The target was a CENP-V/GFA domain-containing protein from Pseudomonadota: MATTFSGGCLCGRVRYTCTAEPMMAGHCHCEDCRRSSGTGHSSHLAVSADHVSMTGTTKAYVRPSASGNPVTRAFCPECGAPVFSTNPTLPGLLFLRASSLDDLEVFKPQMHVWTMRAPTWDAPSGVLPAYDKMPPGM

The starting binder was a nanobody, numbered sequentially along its chain: EVQLVESGGGLVQPGGSLRLSCAASGYTSSFFAIGWYRQAPGKGREFVAAILMRGYRYYADSVKGRFTISRDNSKNTVYLQMNSLRAEDTAVYYCAAIESFFMGFEYWGQGTQVTVSS

A model of the two together, with the target as the first chain:
Amino acid sequence: MATTFSGGCLCGRVRYTCTAEPMMAGHCHCEDCRRSSGTGHSSHLAVSADHVSMTGTTKAYVRPSASGNPVTRAFCPECGAPVFSTNPTLPGLLFLRASSLDDLEVFKPQMHVWTMRAPTWDAPSGVLPAYDKMPPGM
Amino acid sequence: EVQLVESGGGLVQPGGSLRLSCAASGYTSSFFAIGWYRQAPGKGREFVAAILMRGYRYYADSVKGRFTISRDNSKNTVYLQMNSLRAEDTAVYYCAAIESFFMGFEYWGQGTQVTVSS
């Protein structure tokens, strides 16, 4: 299979390749995303795990969702860099951290979510839809 | 408050078909994903299928090729078309709406029974 894009942690011990285009991409300003990114938001792209090959070992921090499901945030234990997250309610998806990409333009964000939590020094951009929590209307 | 109401369950013979519906109300936000999950007696809840807010669909291996998830945004409803039903598909089927995949905010319906028996 042809590699579509690649990435990894800061020290290079964790590396991945993905052979499919991202399904979704965006910014999240919720408190968990702020605290786990080290800035006022985090940026993610959803991919099918079936198309991701990863080398190296991550360590996981597990934090239960509001319904008790263990959301996992995986990082390199050597350098601390976050790499991906998983949610067992959506098995088979990986949520890669945009900061881990080799080619940064792979990340094409579609929206900001949870902007009610955004600090004044990390405001959502003016060119994307921004939602206090999530987009209105289904 | 968000409400999810499943319907369309029932008794069906092996090889038969059912269409489940999940109607969402009481909430004006788009969800990151809406999915179907099932729980057989004595077992844990398992993933069946999901549709993401941008239309991507995916399925558990056990139902690929037999089940199809779809969405009608005008009715705020998600469907699960279940074909070629088998005894092991017998379960209570739940829909869930996932508001944000990182905070784990989730809303669950009360479930609809599907029984596959001859």
């Amino acid at each position: 299979m042809a590699t579509t894009f690649s990435g990894g942690c800061l020290c290079g011990r964790v590396r991945y390749t993905c052979t499919a285009e991202p399904m979704m991409a965006g910014h999240c300003h919720c408190e968990d995303c702020r605290r786990s990114s080290g800035t006022g938001h985090s940026s993610h792209l959803a991919v099918s795990a079936d198309h991701v090959s990863m080398t190296g070992t991550t360590k996981a921090y597990v934090r239960p969702s509001a319904s008790g499901n263990p959301v996992t945030r995986a990082f390199c234990p050597e350098c601390g860099a976050p790499v991906f997250s998983t949610n067992p309610t959506l098995p088979g998806l990986l949520f890669l951290r945009a900061s881990s990409l080799d080619d940064l333009e792979v990340f094409k964000p579609q929206m900001h979510v949870w902007t009610m939590r955004a600090p004044t020094w990390d405001a959502p951009s003016g060119v994307l839809p921004a939602y206090d929590k999530m987009p209105p209307g289904m | 408050e968000v409400q999810l109401v499943e319907s369309g369950g029932g008794l069906v013979q092996p090889g038969g078909s059912l269409r489940l519906s999940c109607a969402a109300s009481g909430y004006t936000s788009s969800f990151f994903a809406i999915g179907w999950y099932r729980q057989a007696p004595g077992k844990g809840r398992e993933f069946v299928a999901a549709i993401l807010m941008r239309g991507y669909r995916y399925y558990a291996d056990s139902v690929k090729g037999r089940f199809t998830i779809s969405r009608d945004n005008s009715k705020n409803t998600v469907y699960l078309q279940m074909n070629s039903l088998r005894a092991e598909d017998t379960a209570v089927y739940y829909c869930a709406a996932i508001e944000s995949f990182f905070m784990g905010f989730e809303y669950w319906g009360q479930g609809t029974q599907v029984t596959v028996s001859s």

All structures and binding outcomes here were computed, not measured.

The first mutant carried I98M in the binder's CDR3, where Ile98 had rested against the target's Thr89 and Leu90. Predicted binding was much weaker, and the starting design remained the parent. Met98 kept only Leu90, the binder shifted, and its Phe32 left the target's Leu90 and Phe95. A short, branched side chain probably braced this patch better than flexible methionine.

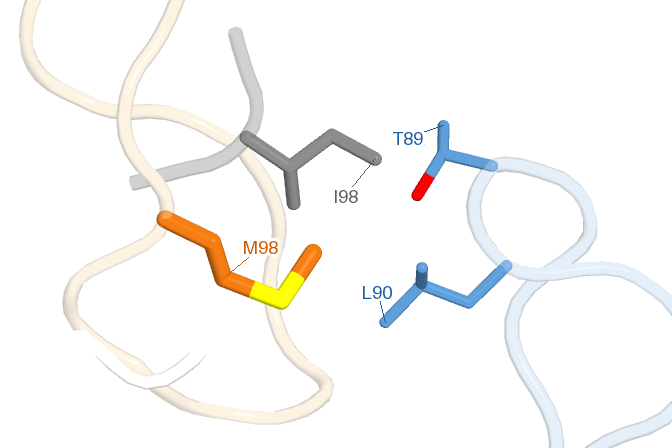
I98M is shown with the old side chain in gray, the new one in orange, and target residues Thr89 and Leu90 in blue. These views use one predicted model apiece and draw its polar contacts as dashes; the text counts only contacts that most of the models share.

R54N+G104A changed Arg54 in CDR2, which had lain against target Met24, and Gly104 in CDR3, which had grazed target Ser65 and Ala66. Predicted binding was about the same, so the pair was not kept. Asn54 held on to Met24 and hydrogen-bonded to the backbone of target Met23, while Ala104 only brushed the target loop around Asn69. Binder Glu106 lost its hydrogen bond to target Thr89, so gains and losses may have cancelled.

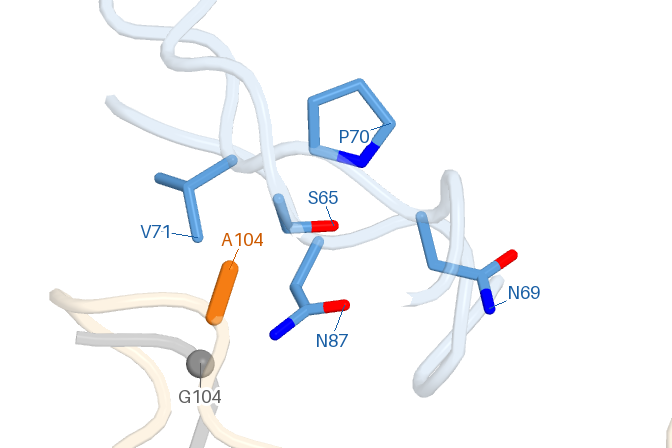
G104A is shown with target Ser65, Asn69, Pro70, Val71 and Asn87.

In Y56H+M103R, the outgoing Tyr56 had touched target Met23, and Met103 had touched target Cys30. This mutant was predicted to bind more strongly and became the parent. Both new residues kept those partners, and Arg103 also reached target Trp114. Elsewhere, binder Phe101 traded the target's His44 for Ser85 and Thr86. Arginine can lie favorably against an aromatic ring, which may have helped, but neither edit was tested alone.

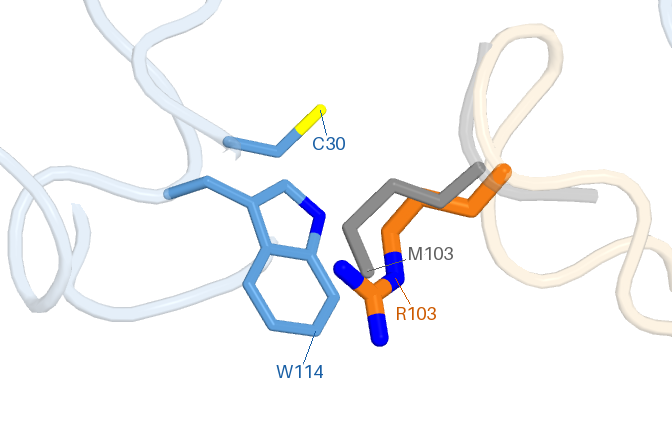
M103R appears beside target Cys30 and Trp114.

S29F+I34M altered CDR1, where Ser29 had sat against target Met134 and Ile34 against target Met138. The result was far weaker predicted binding, and both edits were dropped. Neither new side chain found a lasting partner, the binder moved, and its Ser30 lost its hydrogen bonding to the backbone of target Pro135. Either edit could have spoiled the fit against the target's C-terminal tail.

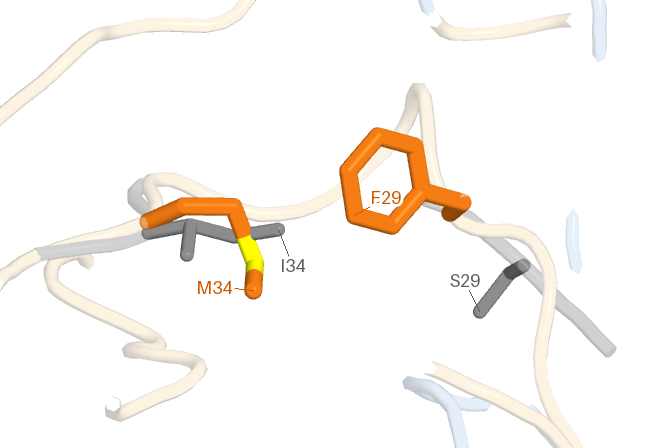
S29F+I34M is shown with the old binder laid onto the new pose and no target residue near enough to draw.

T28V+G104I replaced Thr28, which had no consistent contact with the target, and Gly104, whose backbone in this parent had hydrogen-bonded to target Ser67. Modelled binding weakened greatly, and the parent stood. Val28 also lacked a partner, while Ile104 met target Cys30 in a shifted pose that broke CDR1 contacts with the tail. Since alanine had seemed tolerable at position 104, isoleucine's bulk was a plausible cause, though the pairing left that unproven.

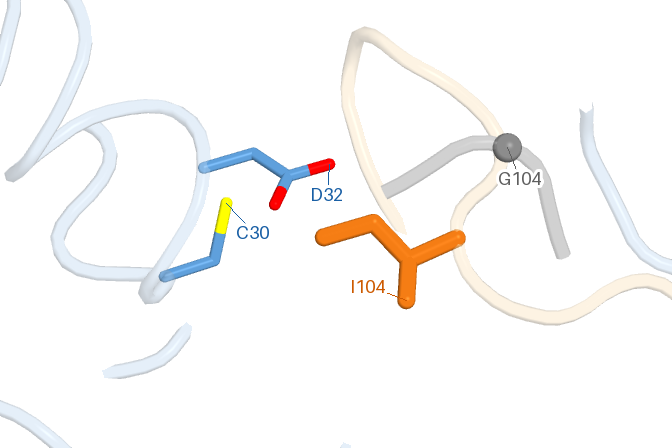
G104I is shown near target Cys30 and Asp32, with the old binder laid onto the new pose.

F32L+F102M exchanged two aromatic residues. Phe32 had contacted the target's Met24, Leu90, Leu93 and Phe95, while Phe102 had nestled among its Cys28, Cys33, His44, Ser85 and Phe95. Predicted binding was weaker, and the mutant was set aside. Leu32 reached only Met24. Met102 preserved a backbone hydrogen bond to target Arg73 but lost Cys28 and Phe95. Broad, rigid rings probably filled these largely hydrophobic sites better, although the cost could not be divided between the edits.

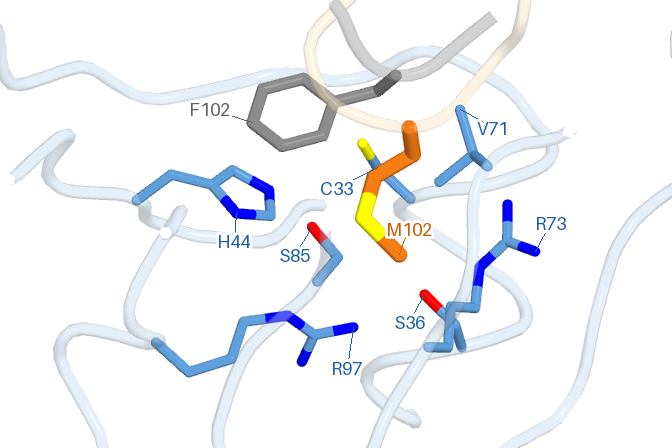
F102M is shown among target residues including Cys33, His44, Arg73 and Ser85.

Next came Y27R+A50F. Tyr27 in CDR1 had leaned on target Gly137 and Met138, and Ala50 in CDR2 had only just reached target Leu90. The pair weakened predicted binding and was not carried forward. Arg27 retained Met138, and Phe50 met the target's Leu90, Pro91 and Leu93, but the pose shifted and binder Ala33 lost Leu90. The new ring may have acted as a wedge, making its own contacts at its neighbors' expense.

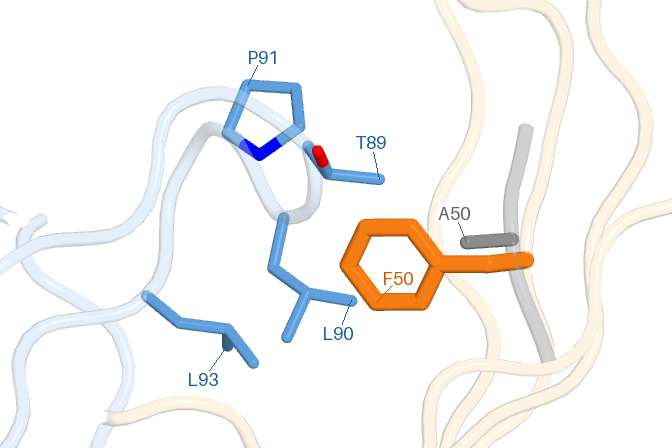
A50F appears with target Thr89, Leu90, Pro91 and Leu93.

R103Q revisited the arginine that had lain against target Cys30 and Trp114. Predicted binding was essentially unchanged, and the parent kept Arg103. Gln103 touched only Cys30, while binder Glu106 swapped a hydrogen bond to target Ser67 for one to Thr89. Apparently neither the positive charge nor the Trp114 contact was essential here, a reason for caution in crediting arginine with the earlier gain.

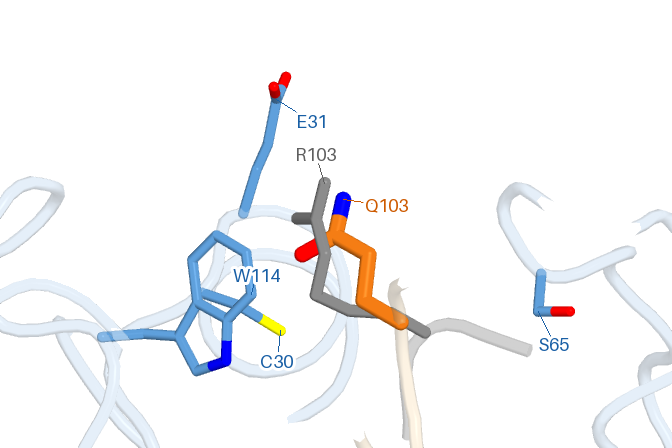
R103Q is shown with target Cys30, Glu31, Ser65 and Trp114.

Y27N removed the ring that had rested on target Gly137 and Met138. It made little difference to predicted binding, and Tyr27 stayed. Asn27 had no stable partner. Binder Ser29 let go of target Met134, but neighboring Ser30 took up packing and hydrogen bonding with that residue, while losing its backbone-to-backbone bond with target Pro135. This rearranged grip on the tail may have made up for the losses.

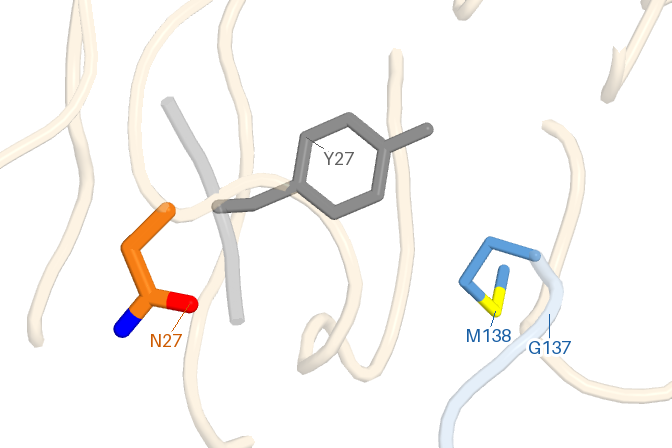
Y27N appears beside target Gly137 and Met138.

S29M lengthened the small residue that had touched target Met134. Binding was predicted to be weaker, so serine was retained. Met29 merely skimmed the tail from Pro135 to Met138, and the backbones of binder Ser30, Phe102 and Gly104 lost hydrogen bonds to target Pro135, Arg73 and Ser67, respectively. The longer chain probably could not fit where serine had, with effects reaching CDR3.

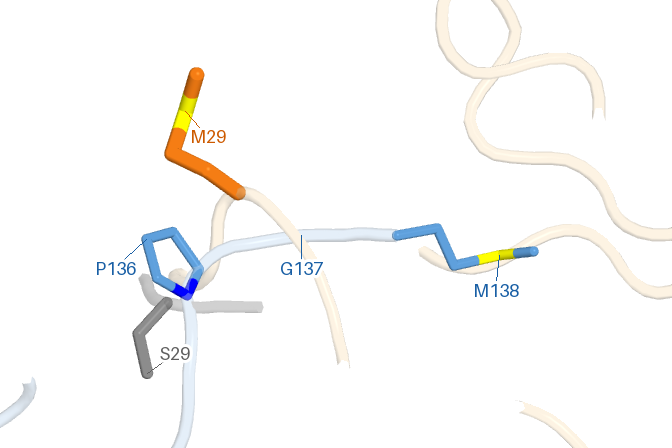
S29M is shown with target Pro136, Gly137 and Met138, with the old binder laid onto the new pose.

M53F changed a CDR2 methionine that had sat among the target's Met24, Met111, Met134 and Pro135. Stronger predicted binding made this mutant the new parent. Phe53 kept all the same partners, while binder Tyr58 gained target Gly92 and binder Glu99 gained target Trp114. Aromatic rings pack well against methionine and proline, so phenylalanine likely filled the same hollow more snugly.

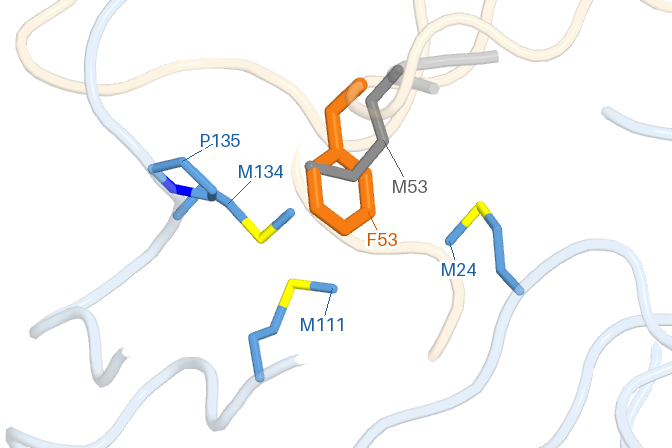
M53F is shown among target Met24, Met111, Met134 and Pro135.

In L52Y+S100H, Leu52 had contacted target Met24 and Leu93, and Ser100 had lightly brushed target Asn87 and Trp114. Predicted binding fell far below the parent's, and neither edit survived. The binder adopted a different pose, with Tyr52 against the target's Met23, Leu90 and Leu93 and hydrogen-bonded to its Pro91 backbone. His100 scarcely reached target Met111 and Tyr131. One or both larger side chains probably did not fit the original arrangement.

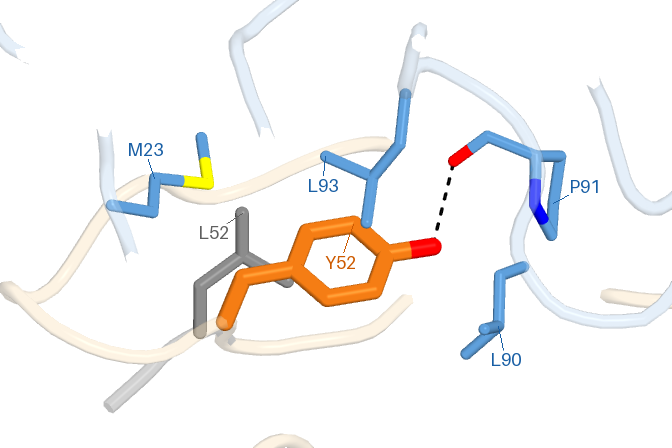
L52Y is shown with target Met23, Leu90, Pro91 and Leu93, with the old binder laid onto the new pose.

A50L returned to the alanine at the edge of target Leu90. This single edit gave much weaker predicted binding and was discarded. Leu50 pressed against Leu90, but binder Ala33 lost that residue, and CDR1 gave up contacts with target Met134 and Gly137. Phenylalanine at position 50 had come with the same Ala33 loss, suggesting that a small residue here let the surrounding surface settle close to the target.

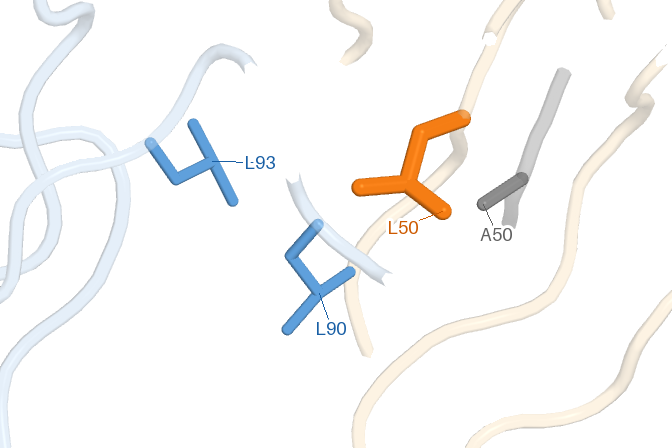
A50L appears with target Leu90 and Leu93.

S29R put a long, charged side chain in place of the serine next to target Met134. The prediction was for weaker binding, leaving the parent unchanged. Arg29 lay against target Lys133 instead, bringing positive side chains together. Repulsion may have contributed, but phenylalanine and methionine had also lost Met134, so size was the simpler explanation.

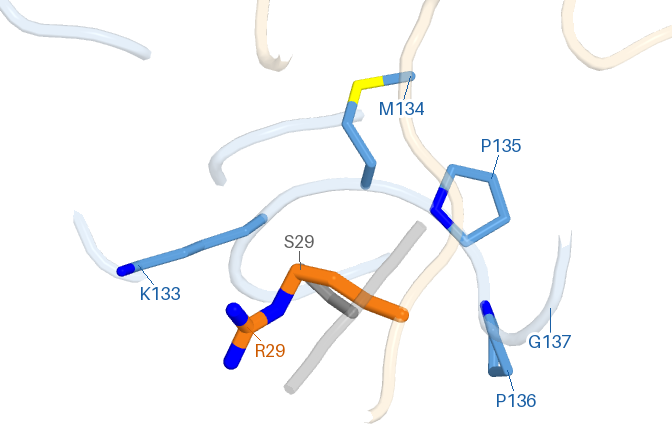
S29R is shown along the target stretch from Lys133 to Gly137.

R54N was then made alone, in a parent whose Arg54 had touched the target's Met24, Gln110 and Met111. Predicted binding strengthened, and the edit was kept. Asn54 again rested on Met24 and hydrogen-bonded to the backbone of target Met23, which probably outweighed the packing lost here and elsewhere. Its earlier neutral showing could have reflected either the accompanying G104A or the different parent.

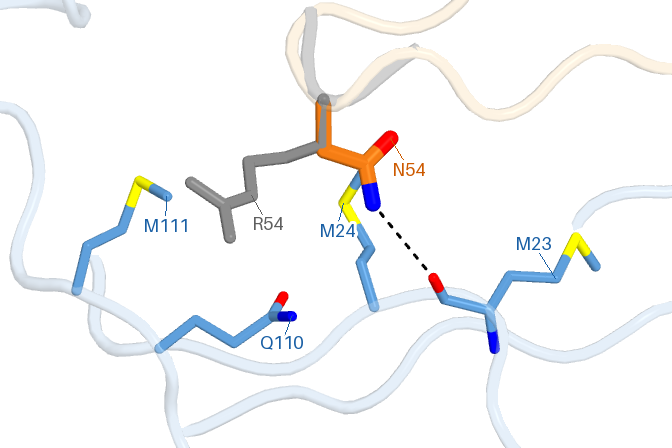
R54N appears with target Met23, Met24, Gln110 and Met111.

The best design thus carried M53F+R54N+Y56H+M103R, with a confidently modelled interface and much stronger predicted binding than the start: EVQLVESGGGLVQPGGSLRLSCAASGYTSSFFAIGWYRQAPGKGREFVAAILFNGHRYYADSVKGRFTISRDNSKNTVYLQMNSLRAEDTAVYYCAAIESFFRGFEYWGQGTQVTVSS

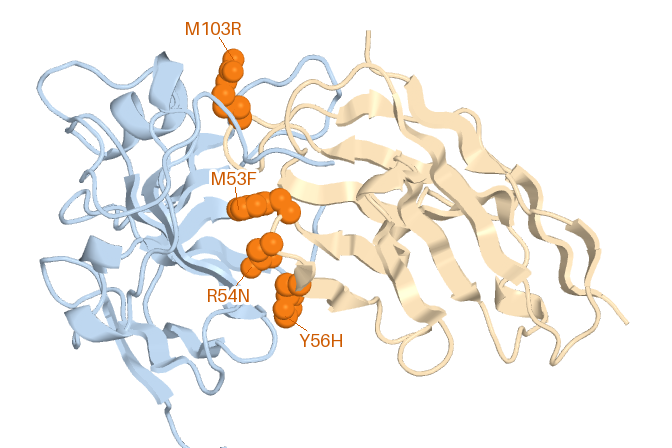
The whole final complex is shown with the target in pale blue, the binder in pale orange, and side chains that differ from the start as orange spheres.

Taken together, the predictions favored a binder that covered the target's hydrophobic surface around Met24, Leu90, Leu93 and Phe95 without crowding it. On the binder, that meant aromatic rings at Phe32, Phe101 and Phe102, supported by aliphatic Leu52 and branched Ile98, although Phe101 was never varied and positions 32, 52 and 102 changed only in paired edits. The clearest gains came from an aromatic ring at position 53, among the target's methionines, and a short polar residue at 54 that could bond to the target's backbone. His56 and Arg103 were favored as a pair, with glutamine serving about as well at 103, and position 27 tolerated asparagine.

The predictions disfavored methionine at binder position 98 and added bulk at Ser29, Ala50 and possibly Gly104. Small residues there appeared to keep CDR1 seated along the target's tail, from Met134 to Met138, and new contacts that cost the binder this close fit generally came with weaker predicted binding.